Edits to an antibody Fv against a Xanthomonadales ADP-ribosyl-(dinitrogen reductase) hydrolase

Target hydrolase sequence: MDNIKISKATLDKLKSKHDLTEKDVFEAIANRSGHLLRDTREKHRTDPPTMWFVAYTNHRRLIKVCVMQRDDGIHVKTAYDANETEIIIYRVHGKPTDF

Starting Fv sequence: VH: QVQLPESGPRLVKPSETLSLTCSVSGESISSQILSLTWIRQHPGKGLEWIGNIYNIGYIAYSPSLKTRLTISIDTSKNQFYLRLNSATAADTAVYYCARLELTVIDPSQLTVKSSVWGQGTTVTVSS VL: DIVMTQSPLSLPVTPGEPASISCRSSQSLNDDSQNDTIDWYLQKPGQSPQLLIYLVSNRLSGVPDRFSGSGSGTYFTLKISRVEAEDVGVYYCMQRNYFPPTFGQGTKVEIK

Predicted complex (target, then binder):
Amino acid sequence: MDNIKISKATLDKLKSKHDLTEKDVFEAIANRSGHLLRDTREKHRTDPPTMWFVAYTNHRRLIKVCVMQRDDGIHVKTAYDANETEIIIYRVHGKPTDF
Amino acid sequence: QVQLPESGPRLVKPSETLSLTCSVSGESISSQILSLTWIRQHPGKGLEWIGNIYNIGYIAYSPSLKTRLTISIDTSKNQFYLRLNSATAADTAVYYCARLELTVIDPSQLTVKSSVWGQGTTVTVSS
Amino acid sequence: DIVMTQSPLSLPVTPGEPASISCRSSQSLNDDSQNDTIDWYLQKPGQSPQLLIYLVSNRLSGVPDRFSGSGSGTYFTLKISRVEAEDVGVYYCMQRNYFPPTFGQGTKVEIK
């Protein structure tokens, strides 16, 4: 928990673009039941790699959270409502236990 | 060859239940990720998404129909069902089922292997 | 609900010429990290719809390579590099980024 970092710019984007709060993101991180998956798409290649998962908030909102794992903690890069495609990929590879 | 005939009553009285069956013939249901989608087309109009179900257990319903709508699958019969309660004239449409066969080998993307549509069945809601 | 607006609504074409159909969403469909989920369908006269393009730009197996899809955010395009007579019908875009999935109103392609 204390190693999770979300920049002010990221929080502003989450609120304005996706109607998500910092609390929503922390809830999804805490509720994660599946694996972190690597984003292997060409236009999203990063160093360190972007990792992602899908999890519920405490109010049953199903969101995708994208993170980078760095020496100083886990950096949240973005989050938004997971679409059907992302949910299906995550069920197959992430193997969550609550959806 | 995979085929998706839709069947059910073509005339439904107002307030009664519209029930349709989509039968999947062939072998392709067992080892793949399959999406069954119900779509309807009102007379002279475009397409409207009704809902879908995946064989791996994801179901979603159109919010405008959700309180009246049930979509289900019977894998032992290779059948997919649509049940729409409390029918009104606004439910008059051609109803299609569509089946996607998917692969998700890449954990960042899915691939549609095949797509098959039923021929559609016209349902009229009228007294 | 996301409104998908197609343009043009009617597209008379000459065989052998290119054609372009656009689809605009009422909201951006994309964060930089999210896949755009636009599909394109063709409903030929008297037939069921058929999938042509999924996830913006992926042609379904068996769809001719004269069909291509592109776009991001709020603006998406289906192009036919050289229209053939068999390409007539009504083309629909559909977004699946935001619940519920929604179709555009259709573009009728017909021979001049």
């Amino acid at each position: 928990m204390d190693n999770i970092k979300i920049s002010k710019a990221t929080l502003d984007k989450l609120k304005s673009k996706h109607d998500l709060t910092e609390k929503d993101v922390f809830e999804a991180i805490a509720n994660r039941s599946g694996h972190l998956l690597r984003d292997t798409r060409e236009k999203h290649r990063t160093d360190p790699p972007t990792m992602w998962f899908v999890a519920y908030t405490n109010h049953r909102r199903l969101i995708k959270v994208c993170v980078m794992q760095r020496d100083d903690g886990i950096h949240v890069k973005t989050a938004y409502d997971a679409n059907e495609t992302e949910i299906i990929i995550y069920r197959v590879h992430g193997k969550p236990t609550d959806f | 060859q995979v085929q998706l005939p839709e069947s059910g009553p073509r005339l439904v009285k107002p307030s009664e239940t519209l029930s349709l069956t989509c039968s999947v013939s062939g072998e392709s249901i067992s080892s793949q990720i399959l999406s069954l989608t119900w779509i309807r087309q009102h007379p002279g109009k475009g397409l409207e998404w009704i809902g879908n179900i995946y064989n791996i257990g994801y179901i979603a319903y159109s919010p405008s129909l959700k309180t009246r709508l049930t979509i289900s699958i019977d894998t032992s019969k290779n059948q997919f069902y649509l049940r729409l309660n409390s029918a009104t004239a606004a439910d008059t449409a051609v109803y299609y089922c569509a089946r996607l066969e998917l692969t998700v080998i890449d954990p960042s993307q899915l691939t549609v292997k095949s797509s098959v549509w039923g021929q559609g069945t016209t349902v009229t809601v009228s007294s | 609900d996301i409104v998908m607006t197609q343009s043009p609504l009617s597209l008379p074409v000459t065989p052998g010429e290119p054609a372009s159909i656009s689809c605009r969403s009422s909201q951006s469909l994309n964060d930089d990290s999210q896949n755009d989920t636009i599909d394109w369908y063709l409903q030929k006269p008297g037939q069921s719809p058929q999938l042509l393009i999924y996830l913006v730009s992926n042609r379904l197996s068996g769809v001719p390579d004269r069909f291509s899809g592109s776009g991001s955010g709020t603006y998406f395009t289906l192009k036919i590099s050289r229209v053939e007579a068999e390409d007539v019908g009504v083309y629909y875009c559909m977004q699946r980024n935001y619940f519920p999935p929604t179709f555009g109103q259709g573009t009728k392609v017909e021979i001049k």

The site centred on a helical stretch of the target from Glu84 to His93, where polar Glu84 and Thr85 lay beside hydrophobic Ile87, Ile88, Ile89 and Val92. It also took in a loop bearing Thr40 and Arg41, and a patch formed by Lys13, Lys17, His18, Thr78 and Tyr80. Antibody residues are always labelled heavy or light and are numbered sequentially along each chain; unlabelled residues belong to the target. All structures and effects on binding were computed, not measured.

The first trial made the edit heavy I33V in CDR-H1, where the isoleucine only grazed Ile88 and Val92. Predicted affinity was essentially unchanged, and the starting design remained the incumbent, the best design so far. Valine grazed the same residues, suggesting that the missing carbon had contributed little.

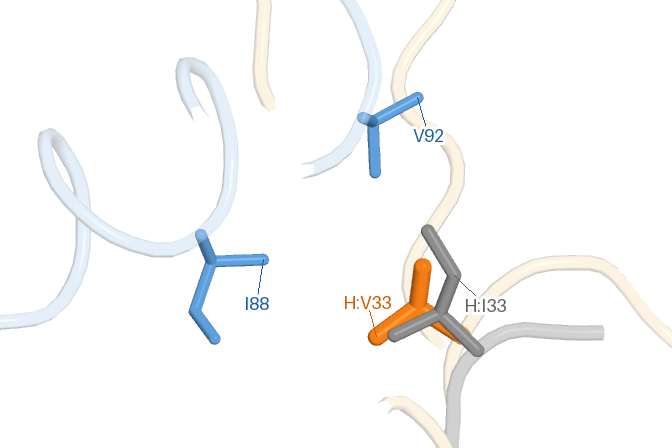
Heavy I33V beside Ile88 and Val92, with the old side chain in gray, the new one in orange and target residues in blue. Only one of the repeated predictions is pictured each time, with dashes for its possible hydrogen bonds; the text counts only contacts that most of the models share.

Trial 2 combined heavy Y58G in CDR-H2 with heavy P107D in CDR-H3. The tyrosine had rested against Glu84, Ile87 and Ile88, and the proline against His93. The variant was predicted to bind about as well as the incumbent and was not kept. It adopted a different pose, with the glycine near Tyr56, Arg60 and Leu62 and the aspartate just reaching Ile89. The rearrangement may have offset the lost packing.

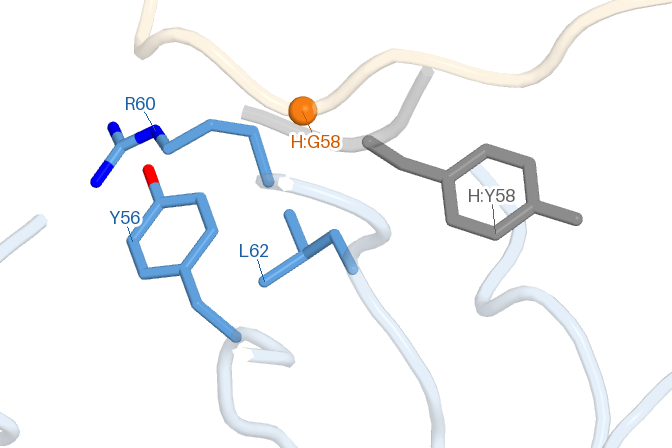
Heavy Y58G with Tyr56, Arg60 and Leu62, the old binder superimposed on the new pose.

Trial 3 paired heavy V104W in CDR-H3 with light N97Y in CDR-L3. The valine had packed against Ile89, Val92 and His93, its backbone hydrogen bonding to His93, while the asparagine lightly touched Asn83. Predicted affinity decreased sharply, and both edits were discarded. No reliable pose emerged. Two larger aromatic side chains may have crowded the helix, although neither was tested alone.

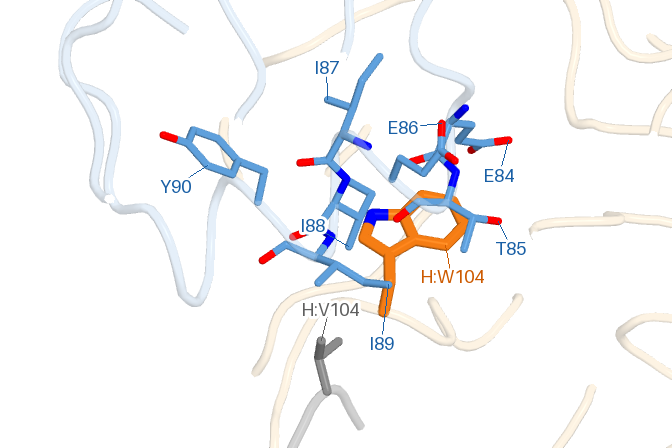
Heavy V104W overlaid on the earlier pose, with target residues Glu84 to Tyr90.

In trial 4, heavy L110G removed a CDR-H3 side chain that lay against Thr85 and Ile89. The variant was predicted to bind far worse and was dropped. It could not be placed on the target with confidence. Glycine offers no side chain for packing and makes a loop more flexible, so the leucine probably supported the contact, the loop's shape or both.

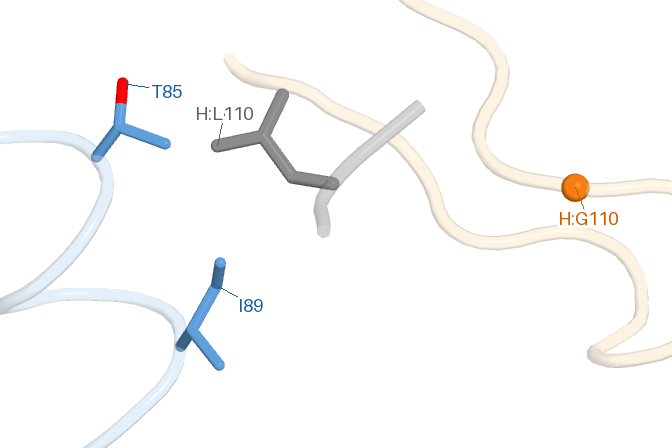
Heavy L110G overlaid on the earlier pose, with Thr85 and Ile89.

Trial 5 tested heavy N52S at a CDR-H2 asparagine that hydrogen bonded to Glu84. By the model, binding was about equally likely, and the incumbent stood. The shorter serine scarcely reached Glu84. The bond may have been dispensable because heavy Tyr54 and light Arg96 also engaged that carboxylate.

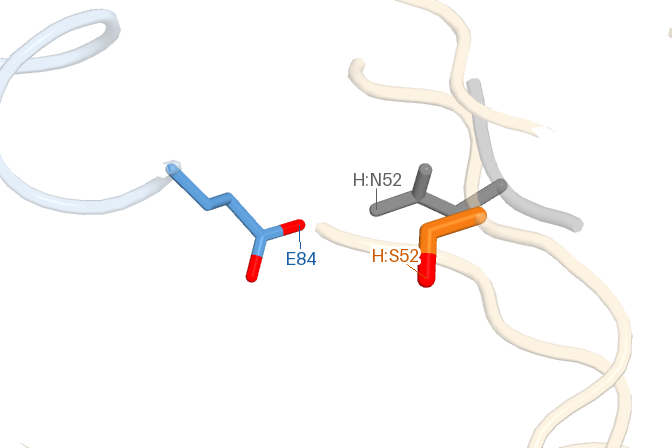
Heavy N52S next to Glu84.

Trial 6 joined heavy Q109H in CDR-H3 to light Y98S in CDR-L3, replacing residues that brushed Ile89 and His18, respectively. Predicted affinity stayed level, and neither edit was retained. The histidine skimmed Arg41 and Ile89, and the serine made no lasting contact. Both positions appeared peripheral in this pose.

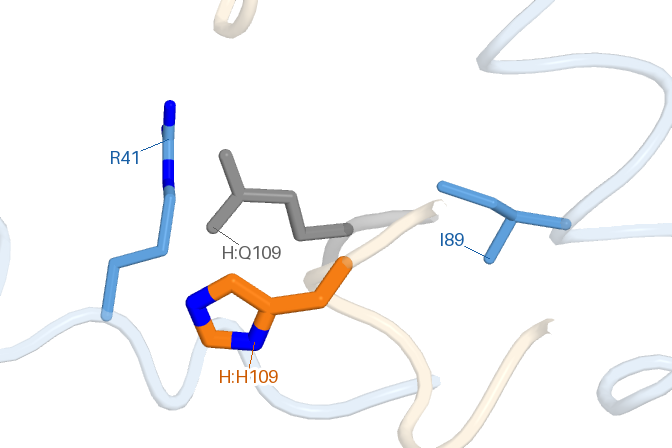
Heavy Q109H with Arg41 and Ile89.

Trial 7 introduced heavy S108R in CDR-H3. The serine had hydrogen bonded to the Thr40 side chain and the backbone of Arg38 and Thr40, and leaned on Arg41. The edit was predicted to destabilize the complex and was rejected. Arginine made only glancing contact with Thr40, and heavy Asp106 lost its bond to that residue, although light Asp36 gained a salt bridge to Lys43. The long, charged side chain probably could not reproduce serine's close fit.

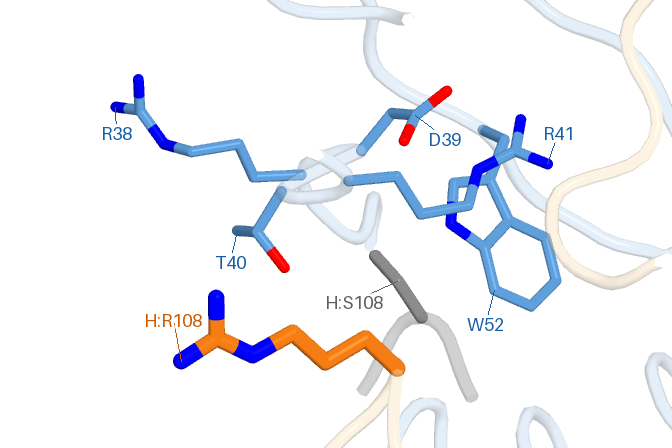
Heavy S108R with target residues Arg38 to Arg41 and Trp52.

In trial 8, heavy I105Y replaced a CDR-H3 residue in marginal contact with His93. The variant was predicted to bind much as before and was set aside. Tyrosine was equally marginal, suggesting that the ring found little to pack against. New contacts from heavy Pro107 to Leu37 and from light Asp32 to Lys13 brought no evident benefit.

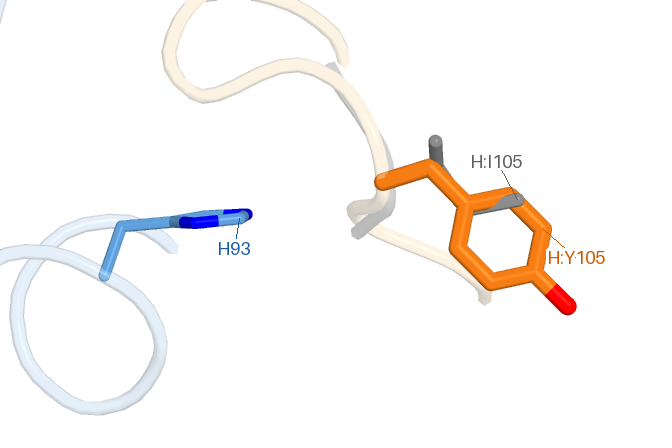
Heavy I105Y near His93.

Trial 9 made the edit light N35F in CDR-L1. The asparagine had packed against and hydrogen bonded to Arg41, with its backbone bonded to Asn83. Predicted affinity increased, and the variant became the incumbent. Phenylalanine nestled among Arg41, Trp52, Thr85, Glu86 and Ile89, and its backbone bonded to Asn83 and Glu86. Light Thr37 replaced light Arg96 as a hydrogen bond partner of Thr85. The ring likely covered a partly hydrophobic surface that asparagine had left underused.

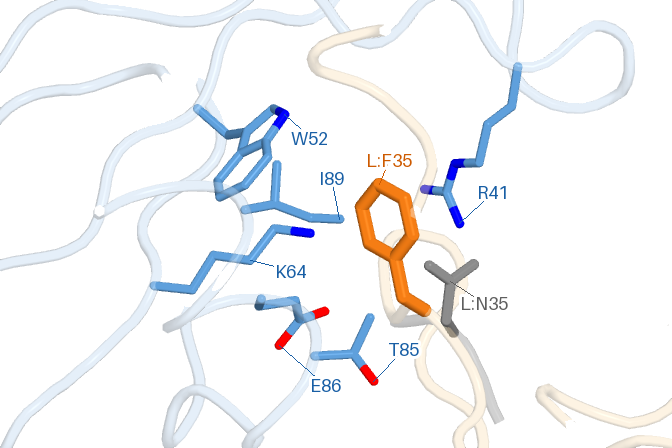
Light N35F among Arg41, Trp52, Lys64, Thr85, Glu86 and Ile89.

Trial 10 tested heavy S108L, again replacing the serine bonded to Arg38 and Thr40. The variant was predicted to bind worse and was not carried forward. Leucine packed against Thr40 and Arg41 without hydrogen bonds, and neighbouring CDR-H3 contacts with Leu37, Thr40 and His93 were lost. Nonpolar packing apparently could not replace the polar fit, even with new CDR-L1 salt bridges to Lys13 and Lys17.

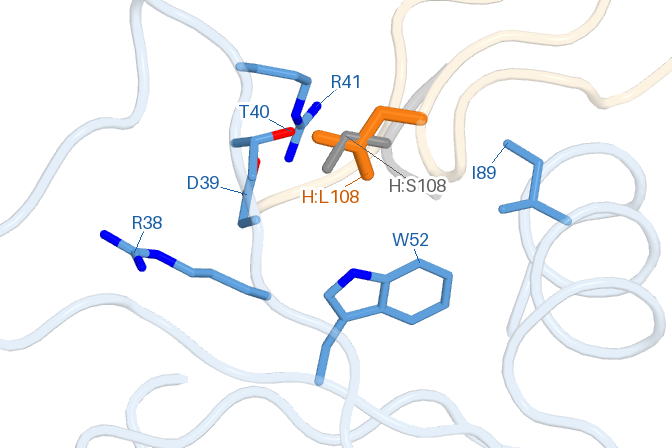
Heavy S108L with target residues Arg38 to Arg41, Trp52 and Ile89.

Trial 11 combined heavy V104A with light S33T. The valine had contacted Ile89, Val92 and His93, while the CDR-L1 serine lay on Tyr80 and bonded through its backbone to Arg41, Lys64 and Tyr80. By the model, the variant was less likely to bind, so the incumbent stayed. Threonine kept those backbone bonds and reached Cys66, Lys77 and Thr78, but alanine packed only against Val92. Reduced coverage of the helix was a plausible cause, though the edits were not separated.

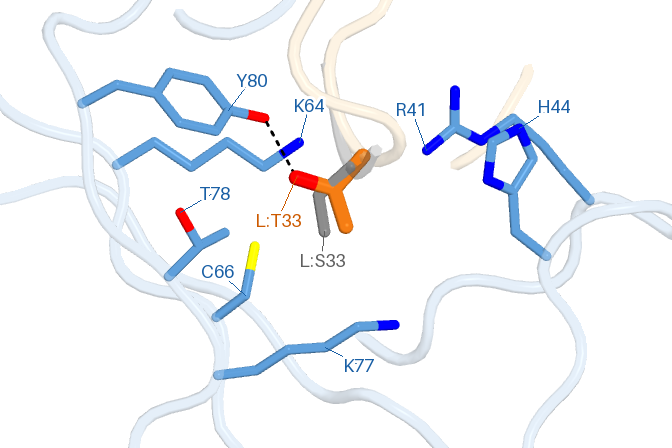
Light S33T with Arg41, Lys64, Cys66, Lys77, Thr78 and Tyr80.

Trial 12 paired heavy S108N with light T37D. The serine had bonded to Arg38 and Thr40, and the CDR-L1 threonine to Asn83 and Thr85. Together the edits were predicted to stabilize the complex, and both joined the incumbent. Asparagine hydrogen bonded to Thr40 and aspartate to Thr85. The pose shifted: heavy Ser35 took over bonding to Glu84 from heavy Asn52 and heavy Tyr54, heavy Leu34 met Ile88, and heavy Tyr54 moved from Ile88 to Ile87. The gain may have come from this reseating and could not be assigned to either edit.

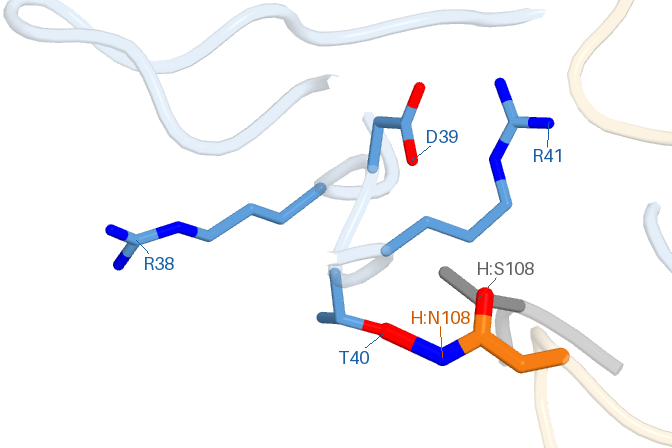
Heavy S108N with Arg38, Asp39, Thr40 and Arg41.

Trial 13 introduced heavy L110F and light D32E. The leucine had packed against Thr85 and Ile89. The CDR-L1 aspartate by then formed salt bridges with Lys13 and Lys17, hydrogen bonded to His18 and Thr78, and touched Tyr80. The variant was predicted to bind better and replaced the incumbent. Glutamate gave up Lys17 but kept the other partners and added packing against Lys13 and His18. Phenylalanine packed only against Thr85, while heavy Leu102, heavy Pro107 and heavy Asn108 gained contacts with Thr85, Leu37 and the Thr40 backbone, respectively. The acid's longer reach, a better seated CDR-H3 or both could have been responsible.

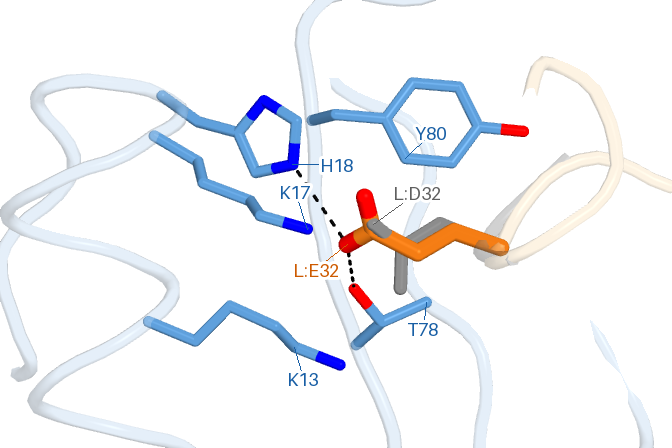
Light D32E with Lys13, Lys17, His18, Thr78 and Tyr80.

Trial 14 combined heavy I56V in CDR-H2 with the reversion heavy N108S. The isoleucine had rested on Arg91 and Phe99. The asparagine had bonded to the side chain and backbone of Thr40 and packed against Thr40 and Arg41. Predicted affinity decreased, and the edits were dropped. Valine retained only Phe99, serine kept only a bond to Thr40, and heavy Asn55 lost its bond to Arg91. Either shortened side chain might have loosened the interface.

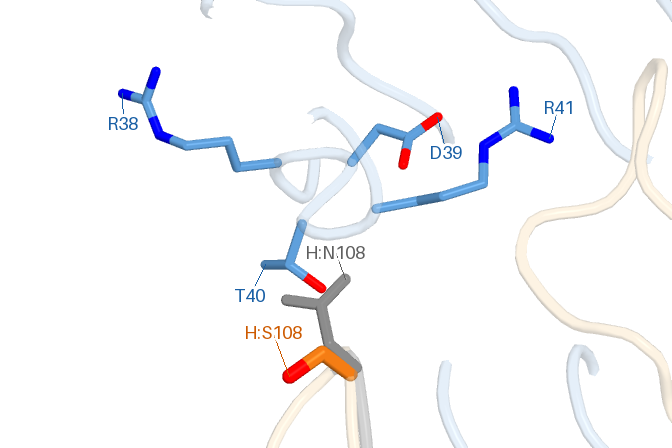
Heavy N108S with target residues Arg38 to Arg41.

In trial 15, heavy F110S replaced the ring lying on Thr85, and light E32I replaced the acid engaging Lys13, His18, Thr78 and Tyr80. The variant was far less likely to bind, by the model, and was discarded. No dependable pose was obtained. Loss of bulk at heavy position 110 echoed the glycine trial, but removing the charge facing Lys13 could also have contributed.

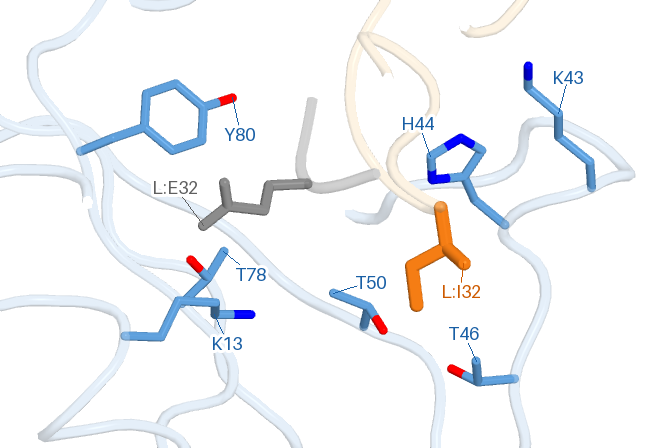
Light E32I overlaid on the earlier pose, with target residues including Lys13, His44, Thr78 and Tyr80.

Trial 16 made the edits heavy N108D and light D37S, at the asparagine contacting Thr40 and Arg41 and the aspartate bonded to Thr85. They were predicted to destabilize the complex greatly and were not kept. Serine preserved the Thr85 bond, whereas the new aspartate touched Arg41 but no longer bonded to Thr40. Heavy chain contacts around Glu84 and Ile88 reverted toward the starting arrangement. Aspartate lacks asparagine's side chain hydrogen bond donor, which may have mattered, although that edit was not isolated.

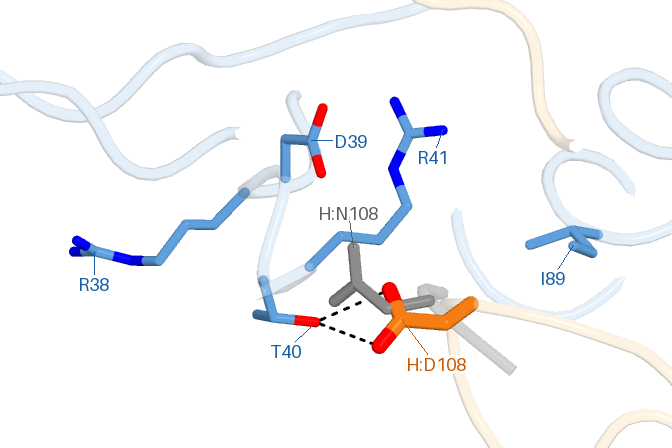
Heavy N108D with target residues Arg38 to Arg41 and Ile89.

Trial 17 paired heavy N108Y, at the asparagine holding Thr40, with light F99G, at a CDR-L3 ring resting on Asp81. Predicted affinity decreased steeply, leaving the incumbent in place. Tyrosine packed against Arg41 without bonding to Thr40, and glycine had no persistent contact. Heavy Leu34 and heavy Leu102 also lost packing against Ile88 and Thr85, respectively. Poor fit at the target loop and removal of the light chain ring were both plausible causes.

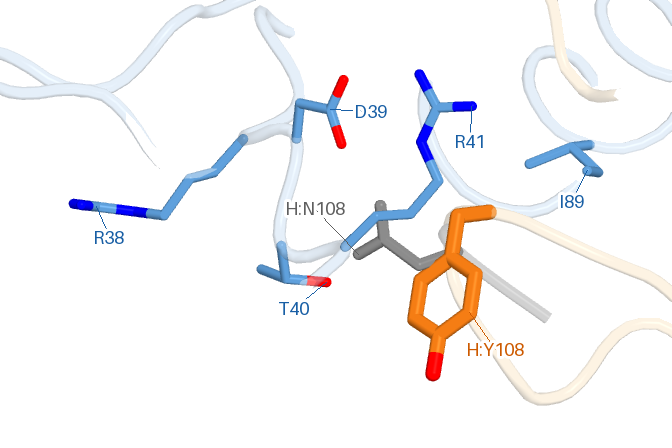
Heavy N108Y with target residues Arg38 to Arg41 and Ile89.

Trial 18 tested light R96Y at a CDR-L3 arginine that hydrogen bonded to Thr85. The variant was predicted to bind far worse and was rejected. Tyrosine only skimmed Asn83 and Thr85, and packing was lost between heavy Leu102 and Thr85 and between heavy Asn108 and Thr40. A rigid, neutral ring probably could not substitute for a flexible, positive donor at the acidic end of the helix.

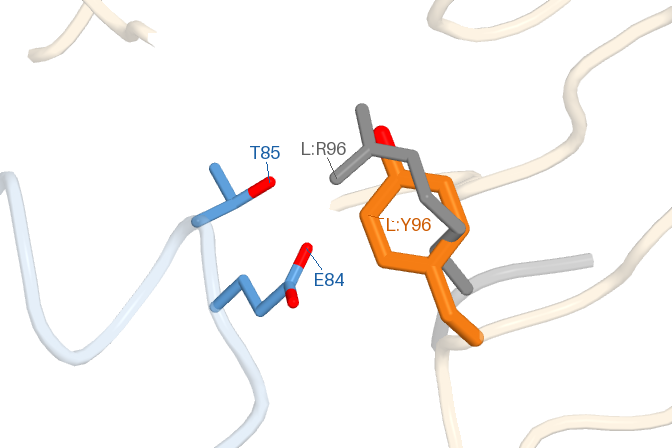
Light R96Y with Glu84 and Thr85.

The best design overall came from trial 13 and carried heavy S108N and L110F with light D32E, N35F and T37D. It was predicted to bind far better than the starting Fv, and its interface was modelled with confidence.

Final Fv sequence: VH: QVQLPESGPRLVKPSETLSLTCSVSGESISSQILSLTWIRQHPGKGLEWIGNIYNIGYIAYSPSLKTRLTISIDTSKNQFYLRLNSATAADTAVYYCARLELTVIDPNQFTVKSSVWGQGTTVTVSS VL: DIVMTQSPLSLPVTPGEPASISCRSSQSLNDESQFDDIDWYLQKPGQSPQLLIYLVSNRLSGVPDRFSGSGSGTYFTLKISRVEAEDVGVYYCMQRNYFPPTFGQGTKVEIK

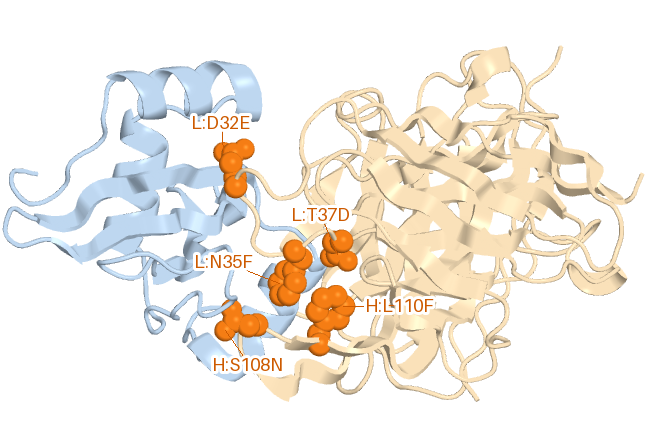
The final complex, with the target in pale blue, the binder in pale orange and side chains that differ from the start as orange spheres.

Overall, the predictions favored hydrophobic coverage of the target helix, bordered by closely fitted polar contacts. Coverage came from a medium-sized side chain at heavy 104, a bulky nonpolar one at heavy 110 and an aromatic ring at light 35 between Arg41 and Ile89, the only improvement traced to a single edit. The favored polar groups were a compact, neutral hydrogen bond donor at heavy 108 for Thr40, arginine at light 96 and aspartate at light 37 for Thr85, and an acid at light 32 for Lys13, His18 and Thr78.

Single edits argued against glycine at heavy 110, arginine or leucine at heavy 108 and tyrosine at light 96. Paired edits argued, less certainly, against shrinking or greatly enlarging heavy Val104, placing aspartate or tyrosine at heavy 108, and making light 32 nonpolar. Changes at glancing positions such as heavy 33, heavy 105 and heavy 109 offered no predicted gain.